Q: A tryptophan sits on a strand of the target, a MobA-like NTP transferase domain-containing protein from Pseudomonadota, facing an 87-residue minibinder.

Target: MNTAAPPQPLRTGVLILAAGAGRRMGGRAKCLLEVQGQSLLERLVRSVRSVGLHTPVLVLGHHSAQIQAHLAQWPAHLVPRQVVNPEPEDDPASSLHLGLHALDDDVQAVMVLLADQALIDAADIGAVLDAFQRRPPGCRVLMPMVNGVPGHPVVFDASVRANLLAAPGTSLRQWRAAHRQATLPWVVDNPHYTRDLDTPDDLDALARDTGWVCRWPESTTGVNTDPGSG

Starting binder: MELSEEDEEIYEEVLEELEEKVDEFLKELGKNPDFDEDDFFAILHKINQKIIEEVDENELSEESEYKLKVEISRYLQEKFEKLKKKQ

The predicted pose of the binder on its target:
């Protein structure tokens, strides 16, 4: 039941899922792609912070060591809380559940972001939050939908978090399928919400569409070589 | 997935009924001179509940449900914006 509380933003916990293997991108940690000299992960964390959200919980897996080495170079106040999924492919819901456990107990809403969505920015995040805050009673999940495709970020309330934590192994997609009436599909024309970086063709399209200089970080093998151009 | 020929016929009938329902919701909304975007989301929620009922009653596919949600959301958005401009 809605109370006559003041119009204040919900205390929203943020999860960034970055546990994937990147198999169709040569086994690379996709969130470490550098665009205009900055990793996608750093861009995303800064976008979250610029909207006024708390520092996210970052769920790692396949590339945890490499990503943690990258994070160690950040200013301390930007470094997200980290959770490492030791078996990221055993249970499709396991990364989400680890992230949900790591959030503060008193969050009123949870936003789930995917680390491979290169085009998500602060305005995109803010629009999803605004839509969630405008949701009617009975709507527990807000999800952008672009050309019939569900997207991210997805936002859901504390009751959905509680349901998922009580049912280990249940993915958000499975939960939504069982609770179709509790999800508001927010139809929008913004392809940022569904565009991910999965294959080399996606990377080529990203560079072409944005004009960004995109570069994978070099390995730090320790062998002394001259810096290569071209 | 393509819709079956039978699903396509049922789909079009359901779509027409849902559009009529949107028109009904907006007619009632138009009686309130101070409606805003909160009302848009309330109607969207109501029509999504109706879509679920129709999909279940007519045994339509998950793909049809998603198509209905997209088409009806756009229909609602267009009609709502027209109604709002008359404020």
């Amino acid at each position: 039941m809605n109370t006559a509380a003041p119009p204040q933003p919900l205390r929203t916990g943020v999860l960034i899922l970055a546990a994937g293997a990147g198999r169709r991108m040569g086994g690379r940690a996709k969130c470490l792609l550098e665009v205009q000299g900055q990793s996608l992960l750093e861009r995303l964390v800064r976008s979250v912070r610029s909207v006024g959200l708390h520092t996210p919980v970052l769920v790692l897996g396949h590339h945890s060591a490499q990503i943690q080495a990258h994070l160690a170079q950040w200013p301390a106040h930007l470094v997200p809380r980290q959770v490492v999924n030791p078996e990221p492919e055993d249970d499709p819901a396991s990364s989400l559940h680890l992230g949900l456990h790591a959030l503060d107990d008193d969050v009123q809403a949870v936003m789930v972001l995917l680390a491979d969505q290169a085009l998500i920015d602060a305005a995109d995040i803010g629009a999803v939050l605004d839509a969630f805050q405008r949701r009617p009673p009975g709507c527990r999940v807000l999800m952008p939908m672009v050309n019939g495709v569900p997207g991210h970020p997805v936002v859901f309330d504390a009751s959905v978090r509680a349901n998922l934590l009580a049912a280990p192994g249940t993915s958000l997609r499975q939960w939504r399928a069982a609770h179709r009436q509790a999800t508001l599909p927010w139809v929008v024309d913004n392809p940022h919400y569904t565009r991910d970086l999965d294959t080399p063709d996606d990377l080529d399209a990203l560079a072409r569409d944005t004009g960004w200089v995109c570069r994978w970080p070099e390995s730090t093998t320790g062998v002394n070589t001259d810096p290569g151009s071209g | 997935m393509e819709l079956s020929e039978e699903d396509e016929e049922i789909y079009e009938e359901v779509l027409e009924e849902l559009e009529e329902k949107v028109d009904e919701f907006l007619k009632e909304l138009g009686k309130n001179p101070d409606f805003d975007e909160d009302d848009f989301f309330a109607i969207l929620h109501k029509i999504n509940q109706k879509i679920i009922e129709e999909v279940d009653e007519n045994e339509l596919s998950e793909e049809s449900e998603y198509k209905l949600k997209v088409e009806i959301s756009r229909y609602l958005q267009e009609k709502f914006e027209k109604l709002k401009k008359k404020q």

What kind of evidence do we have?

A: Every structure and change in binding here is a computer prediction, not an observation. Mutations are in the binder, whose second and third helices meet the target, and each round is compared with the working design, the best so far.

Q: Binder Gln49, in the second helix, rests against target Gln181 and hydrogen-bonds to its backbone. Would binding suffer with glutamine 49 to asparagine?

A: No, predicted binding improves, and this becomes the working design. Asn49 still touches Gln181 but loses the hydrogen bond, so the contacts don't explain the gain.

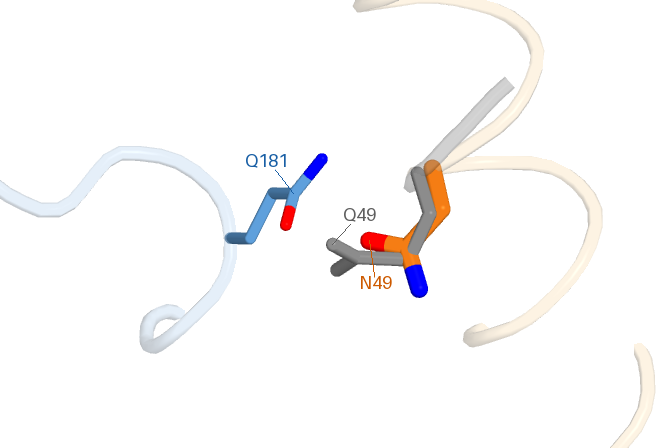
Glutamine 49 to asparagine beside Gln181, with the old side chain gray, the new one orange and target residues blue. Only one of the repeated predictions is pictured each time, with dashes for its possible hydrogen bonds; the description keeps to bonds found in a majority of the models.

Q: Binder Asn48 lies against target Pro185. Does asparagine 48 to leucine enhance binding?

A: No, it sharply reduces predicted binding, leaving no reliable pose. Leucine is similar in size but cannot hydrogen-bond, so the polar amide may matter beside this strand.

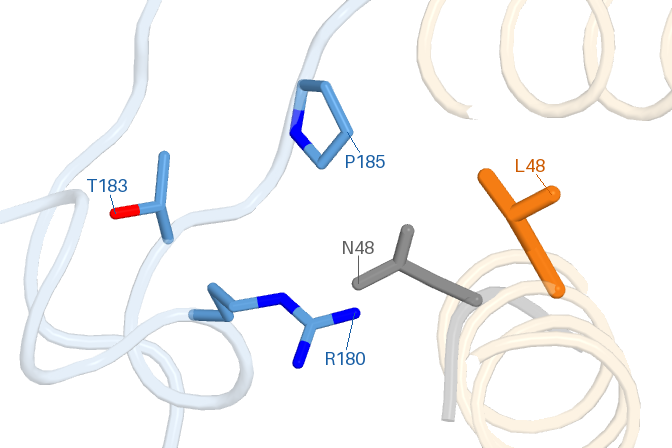
Asparagine 48 to leucine, overlaid on the earlier pose, near target Arg180, Thr183 and Pro185.

Q: Binder Gln77, in the third helix, only grazes target Val187. What is your verdict on glutamine 77 to glycine?

A: Unfavourable; computed binding goes down and the placement becomes uncertain. With so little contact to lose, the likelier cause is glycine's flexibility loosening the helix.

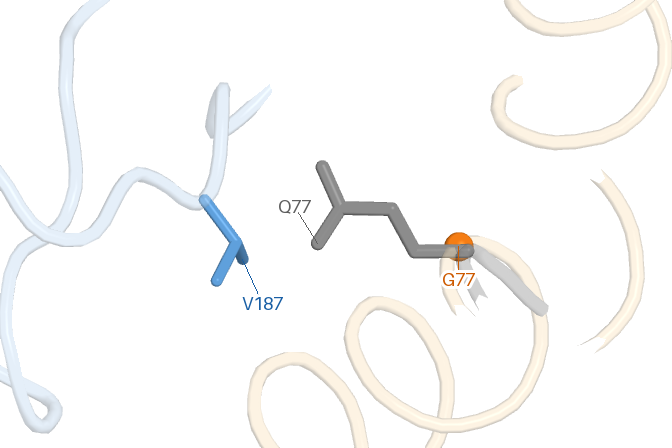
Glutamine 77 to glycine near target Val187.

Q: Binder Asp38 and Glu65 form salt bridges with target Arg134 and Arg180, respectively. Do aspartate 38 to tryptophan and glutamate 65 to tryptophan together make the binder less effective?

A: Yes, far less effective in the prediction, with no dependable pose. Trading two charge pairs for bulky rings probably costs attraction and fit, though neither mutation can be blamed alone.

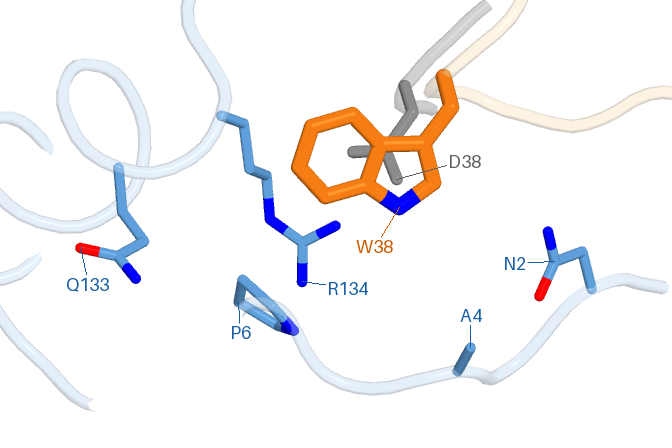
Aspartate 38 to tryptophan, with target residues including Gln133 and Arg134.

Q: Binder Glu17, in the first helix, has no lasting target contact, while Glu37 leans on target Arg134. Which way does affinity move with glutamate 17 to lysine plus glutamate 37 to leucine?

A: Upward, as modelled, and both join the working design. Lys17 makes no lasting contact either, and Leu37 stays against Arg134. Leucine may suit the arginine's hydrocarbon stem, or the binder may benefit from being less negative; the two mutations' contributions can't be separated.

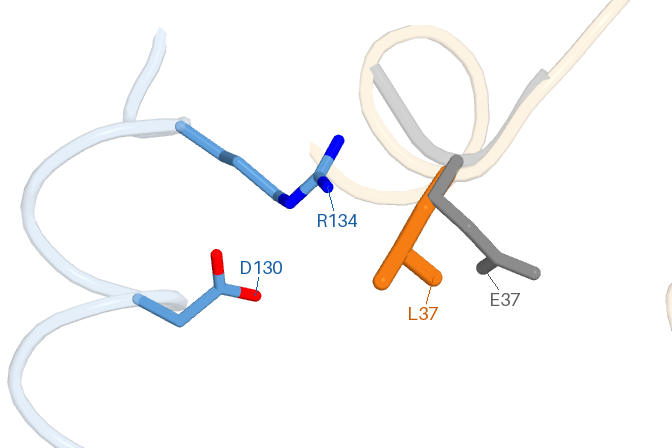
Glutamate 37 to leucine beside target Asp130 and Arg134.

Q: Back at binder Asn48, against target Pro185: would binding suffer with asparagine 48 to tyrosine?

A: Yes, predicted binding suffers badly, and no convincing pose emerges. Together with the leucine result, this suggests the spot needs a compact polar group.

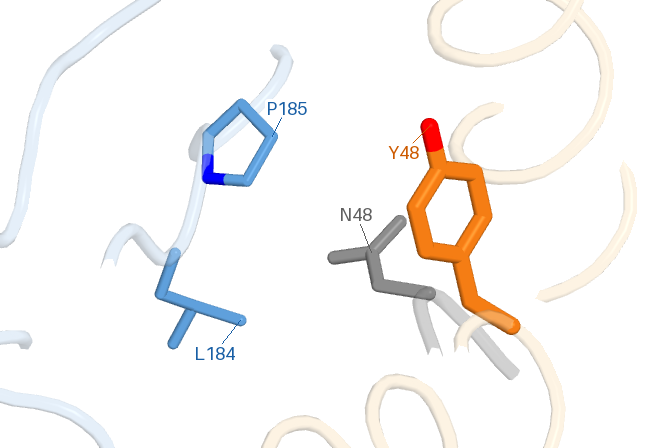
Asparagine 48 to tyrosine, overlaid on the earlier pose, near target Leu184 and Pro185.

Q: Binder Val55 brushes target Arg180, while Arg74 touches target Val187 and forms a salt bridge with Asp189. Does valine 55 to tryptophan with arginine 74 to glutamine enhance binding?

A: No, computed binding falls steeply and the binder has no settled position. Crowding by tryptophan, the lost charge pair, or both could be responsible.

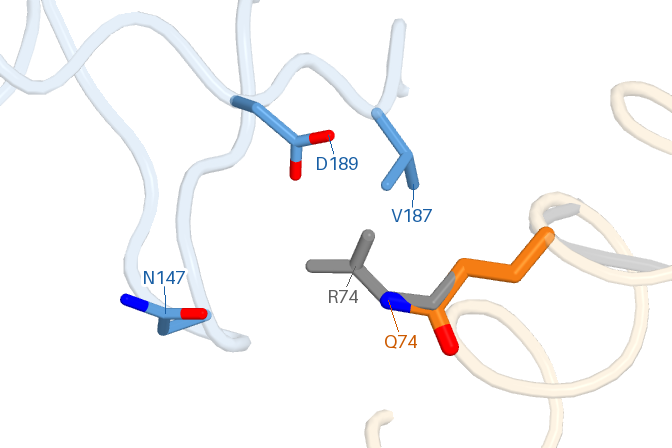
Arginine 74 to glutamine, overlaid on the earlier pose, near target Asn147, Val187 and Asp189.

Q: Binder Phe41 nestles against target Ala131, Arg134, Leu184 and that strand tryptophan, Trp186. Your verdict on phenylalanine 41 to alanine?

A: Unfavourable; predicted binding drops. Ala41 keeps no steady contact and the binder sits differently. The ring seems to anchor it on a largely nonpolar patch that a methyl group cannot fill.

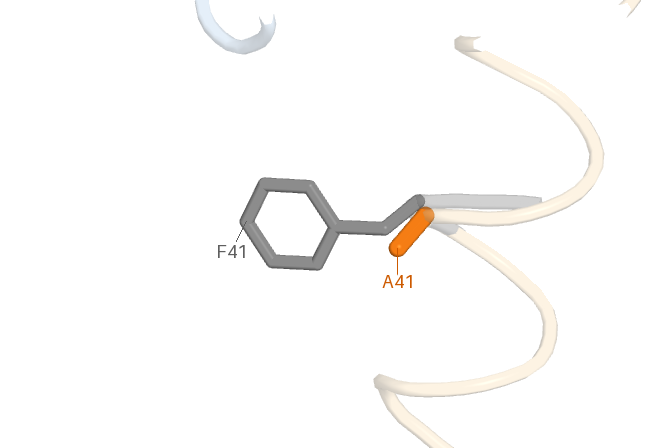
Phenylalanine 41 to alanine, with the old binder overlaid on the new pose and no target residue near enough to draw.

Q: Binder Leu44 meets target Leu184. Does leucine 44 to tyrosine render the binder less effective?

A: Yes, much less, by prediction, and the pose becomes unreliable. A long ring with a polar tip probably fits poorly where two leucines meet.

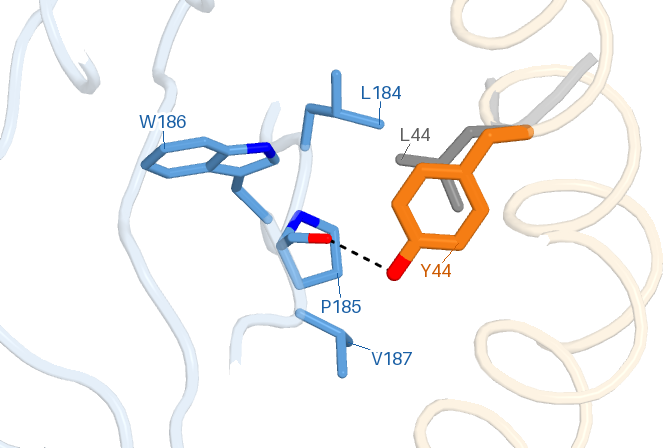
Leucine 44 to tyrosine beside target Leu184, Pro185, Trp186 and Val187.

Q: Binder Asn49 now just skims target Gln181, and Arg74 still contacts target Val187 and pairs with Asp189. Where does affinity go with asparagine 49 to aspartate plus arginine 74 to tryptophan?

A: Far downward in the model, without a trustworthy pose. The Asp189 salt bridge is no longer possible, but the new charge at 49 could equally be the trouble.

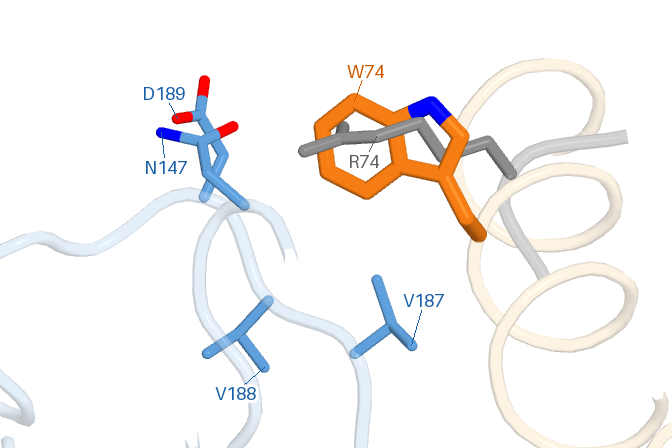
Arginine 74 to tryptophan near target Asn147, Val187, Val188 and Asp189.

Q: Binder His45 touches Pro136 and Cys139 in a target loop. Would binding suffer with histidine 45 to phenylalanine?

A: No, predicted binding improves greatly, and the working design takes it up. Phe45 keeps both contacts and adds target Gly138, Gln181 and Leu184, while binder Asn48 shifts from Pro185 to Leu184. The larger, nonpolar ring apparently fills the hollow between loop and strand better.

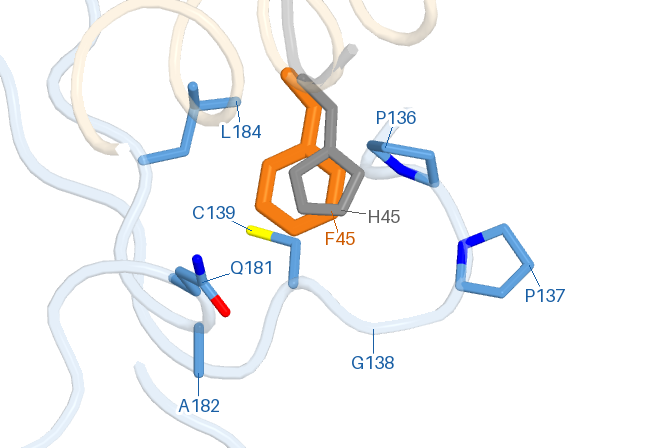
Histidine 45 to phenylalanine among target residues including Pro136, Gly138, Cys139, Gln181 and Leu184.

Q: From that position, with those same neighbours, does phenylalanine 45 to methionine enhance binding?

A: No, it strongly reduces computed binding. Met45 touches target Pro136, Cys139, Ala182 and Leu184 but loses Gly138 and Gln181. Binder Asn48 and Asn49 also let go of Leu184 and Gln181. Being nonpolar seems insufficient without the broad, rigid ring.

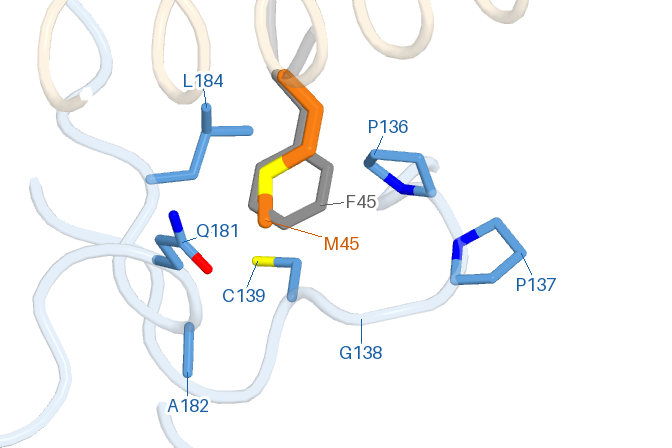
Phenylalanine 45 to methionine among target residues including Pro136, Cys139, Ala182 and Leu184.

Q: Binder Ile52 rests on target Arg180 and Gln181. What verdict does isoleucine 52 to valine get?

A: Neutral; predicted binding is about flat, so Ile52 stays. Valine keeps both contacts, and binder Phe45 picks up target Ala182. Isoleucine's extra carbon appears dispensable.

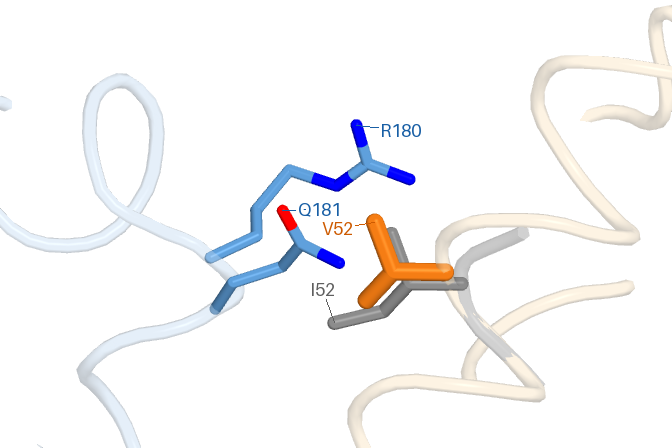
Isoleucine 52 to valine beside target Arg180 and Gln181.

Q: Binder Asn49 lies against target Gln181. Does asparagine 49 to serine make the binder less effective?

A: No, it is about equally effective as modelled, and Asn49 remains. Serine has no steady target contact, suggesting that this touch contributes little.

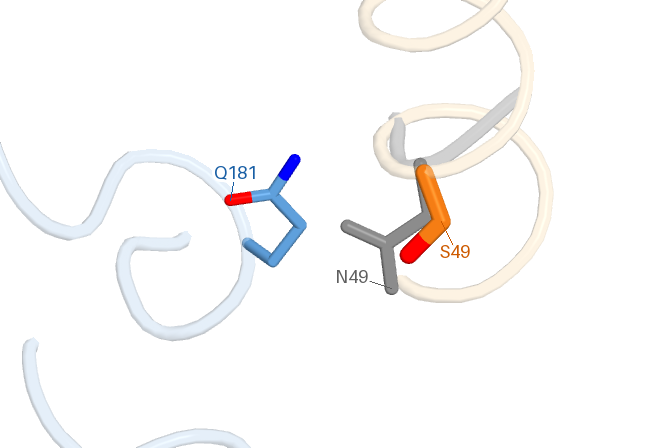
Asparagine 49 to serine near target Gln181.

Q: Binder Ala42 only just reaches target Pro136. Which way does affinity move with alanine 42 to proline?

A: Steeply downward in the prediction. Pro42 sits against Pro136, but binder Leu37 loses target Arg134. Proline lacks the backbone hydrogen a helix needs, so it probably distorts the stretch carrying Phe41 and Phe45.

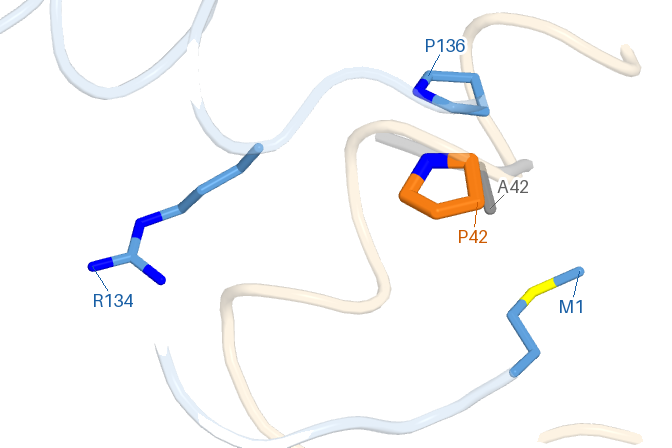
Alanine 42 to proline near target Met1, Arg134 and Pro136.

Q: Starting again from Ala42 and its faint contact with target Pro136, would binding suffer with alanine 42 to tryptophan?

A: No, predicted binding holds roughly steady, and Ala42 is kept. The ring lies on target Pro136 and Pro137, so there seems to be room for bulk but little reward.

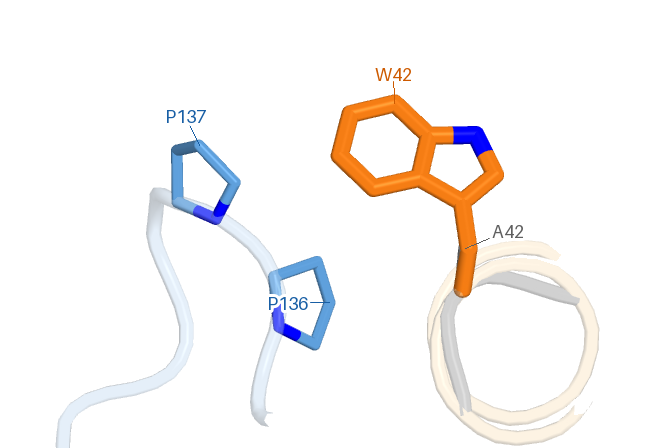
Alanine 42 to tryptophan beside target Pro136 and Pro137.

Q: Binder Ile52 contacts target Arg180 and Gln181, and Arg74 pairs with target Asp189. Does isoleucine 52 to valine with arginine 74 to tyrosine enhance binding?

A: No, computed binding is essentially unaltered, and neither is adopted. Val52 keeps its contacts, Tyr74 lies against Val187 and Asp189 and hydrogen-bonds to the latter, and binder Asn49 gains a backbone hydrogen bond with Gln181. Since valine alone is neutral, tyrosine appears able to replace the salt bridge.

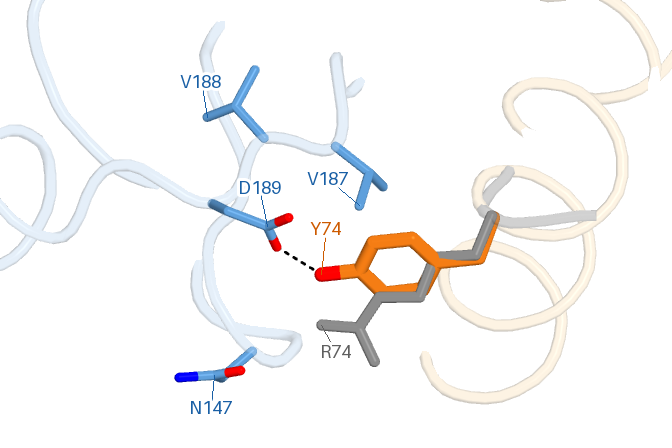
Arginine 74 to tyrosine near target Asn147, Val187, Val188 and Asp189.

Q: Binder Ser73 touches target Val187. Your verdict on serine 73 to aspartate?

A: Neutral; predicted binding barely moves, so Ser73 stays. Asp73 still touches Val187, while binder Lys69 gains contact with Val187 and a hydrogen bond to the target's Pro185 backbone. The additions may merely offset the cost of a charge beside valine.

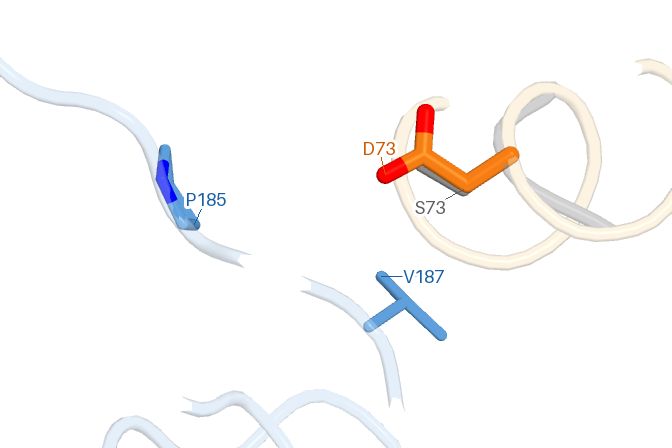
Serine 73 to aspartate near target Pro185 and Val187.

Q: Which design comes out best overall?

A: The one carrying glutamine 49 to asparagine, glutamate 17 to lysine, glutamate 37 to leucine and histidine 45 to phenylalanine. It is predicted to bind far better than the start, with a confidently modelled interface.

Final binder: MELSEEDEEIYEEVLEKLEEKVDEFLKELGKNPDFDLDDFFAILFKINNKIIEEVDENELSEESEYKLKVEISRYLQEKFEKLKKKQ

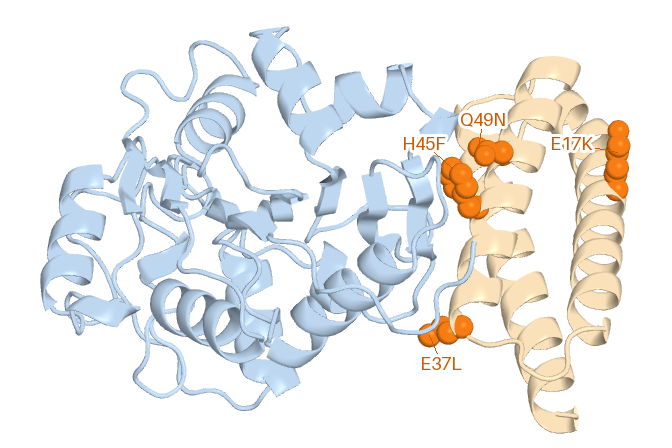
The final complex, with the target pale blue, the binder pale orange and side chains that differ from the start as orange spheres.

Q: What does this target want from a binder?

A: The predictions favor a nonpolar centre on the binder's second helix: Phe41 against target Ala131, Arg134 and Trp186, Leu44 against Leu184 and Trp186, and Phe45 between the Pro136 loop and Leu184. Beside them they favor asparagine at 48, which in the final model hydrogen-bonds to the target's Thr183 backbone.

Around that centre, the favored design pairs binder Asp38 with target Arg134, Asp56 and Glu65 with Arg180, and Arg74 with Asp189, though no round changes one of these alone. Tyrosine also appears acceptable at 74. A short, neutral polar residue suits 49, isoleucine or valine suits 52, and 42 and 73 allow some variety.

The predictions argue against alanine at 41, tyrosine at 44, methionine at 45, leucine or tyrosine at 48, and replacing both Asp38 and Glu65 with tryptophan. They also disfavor helix breakers such as proline at 42 or glycine at 77, even where the original residue hardly meets the target.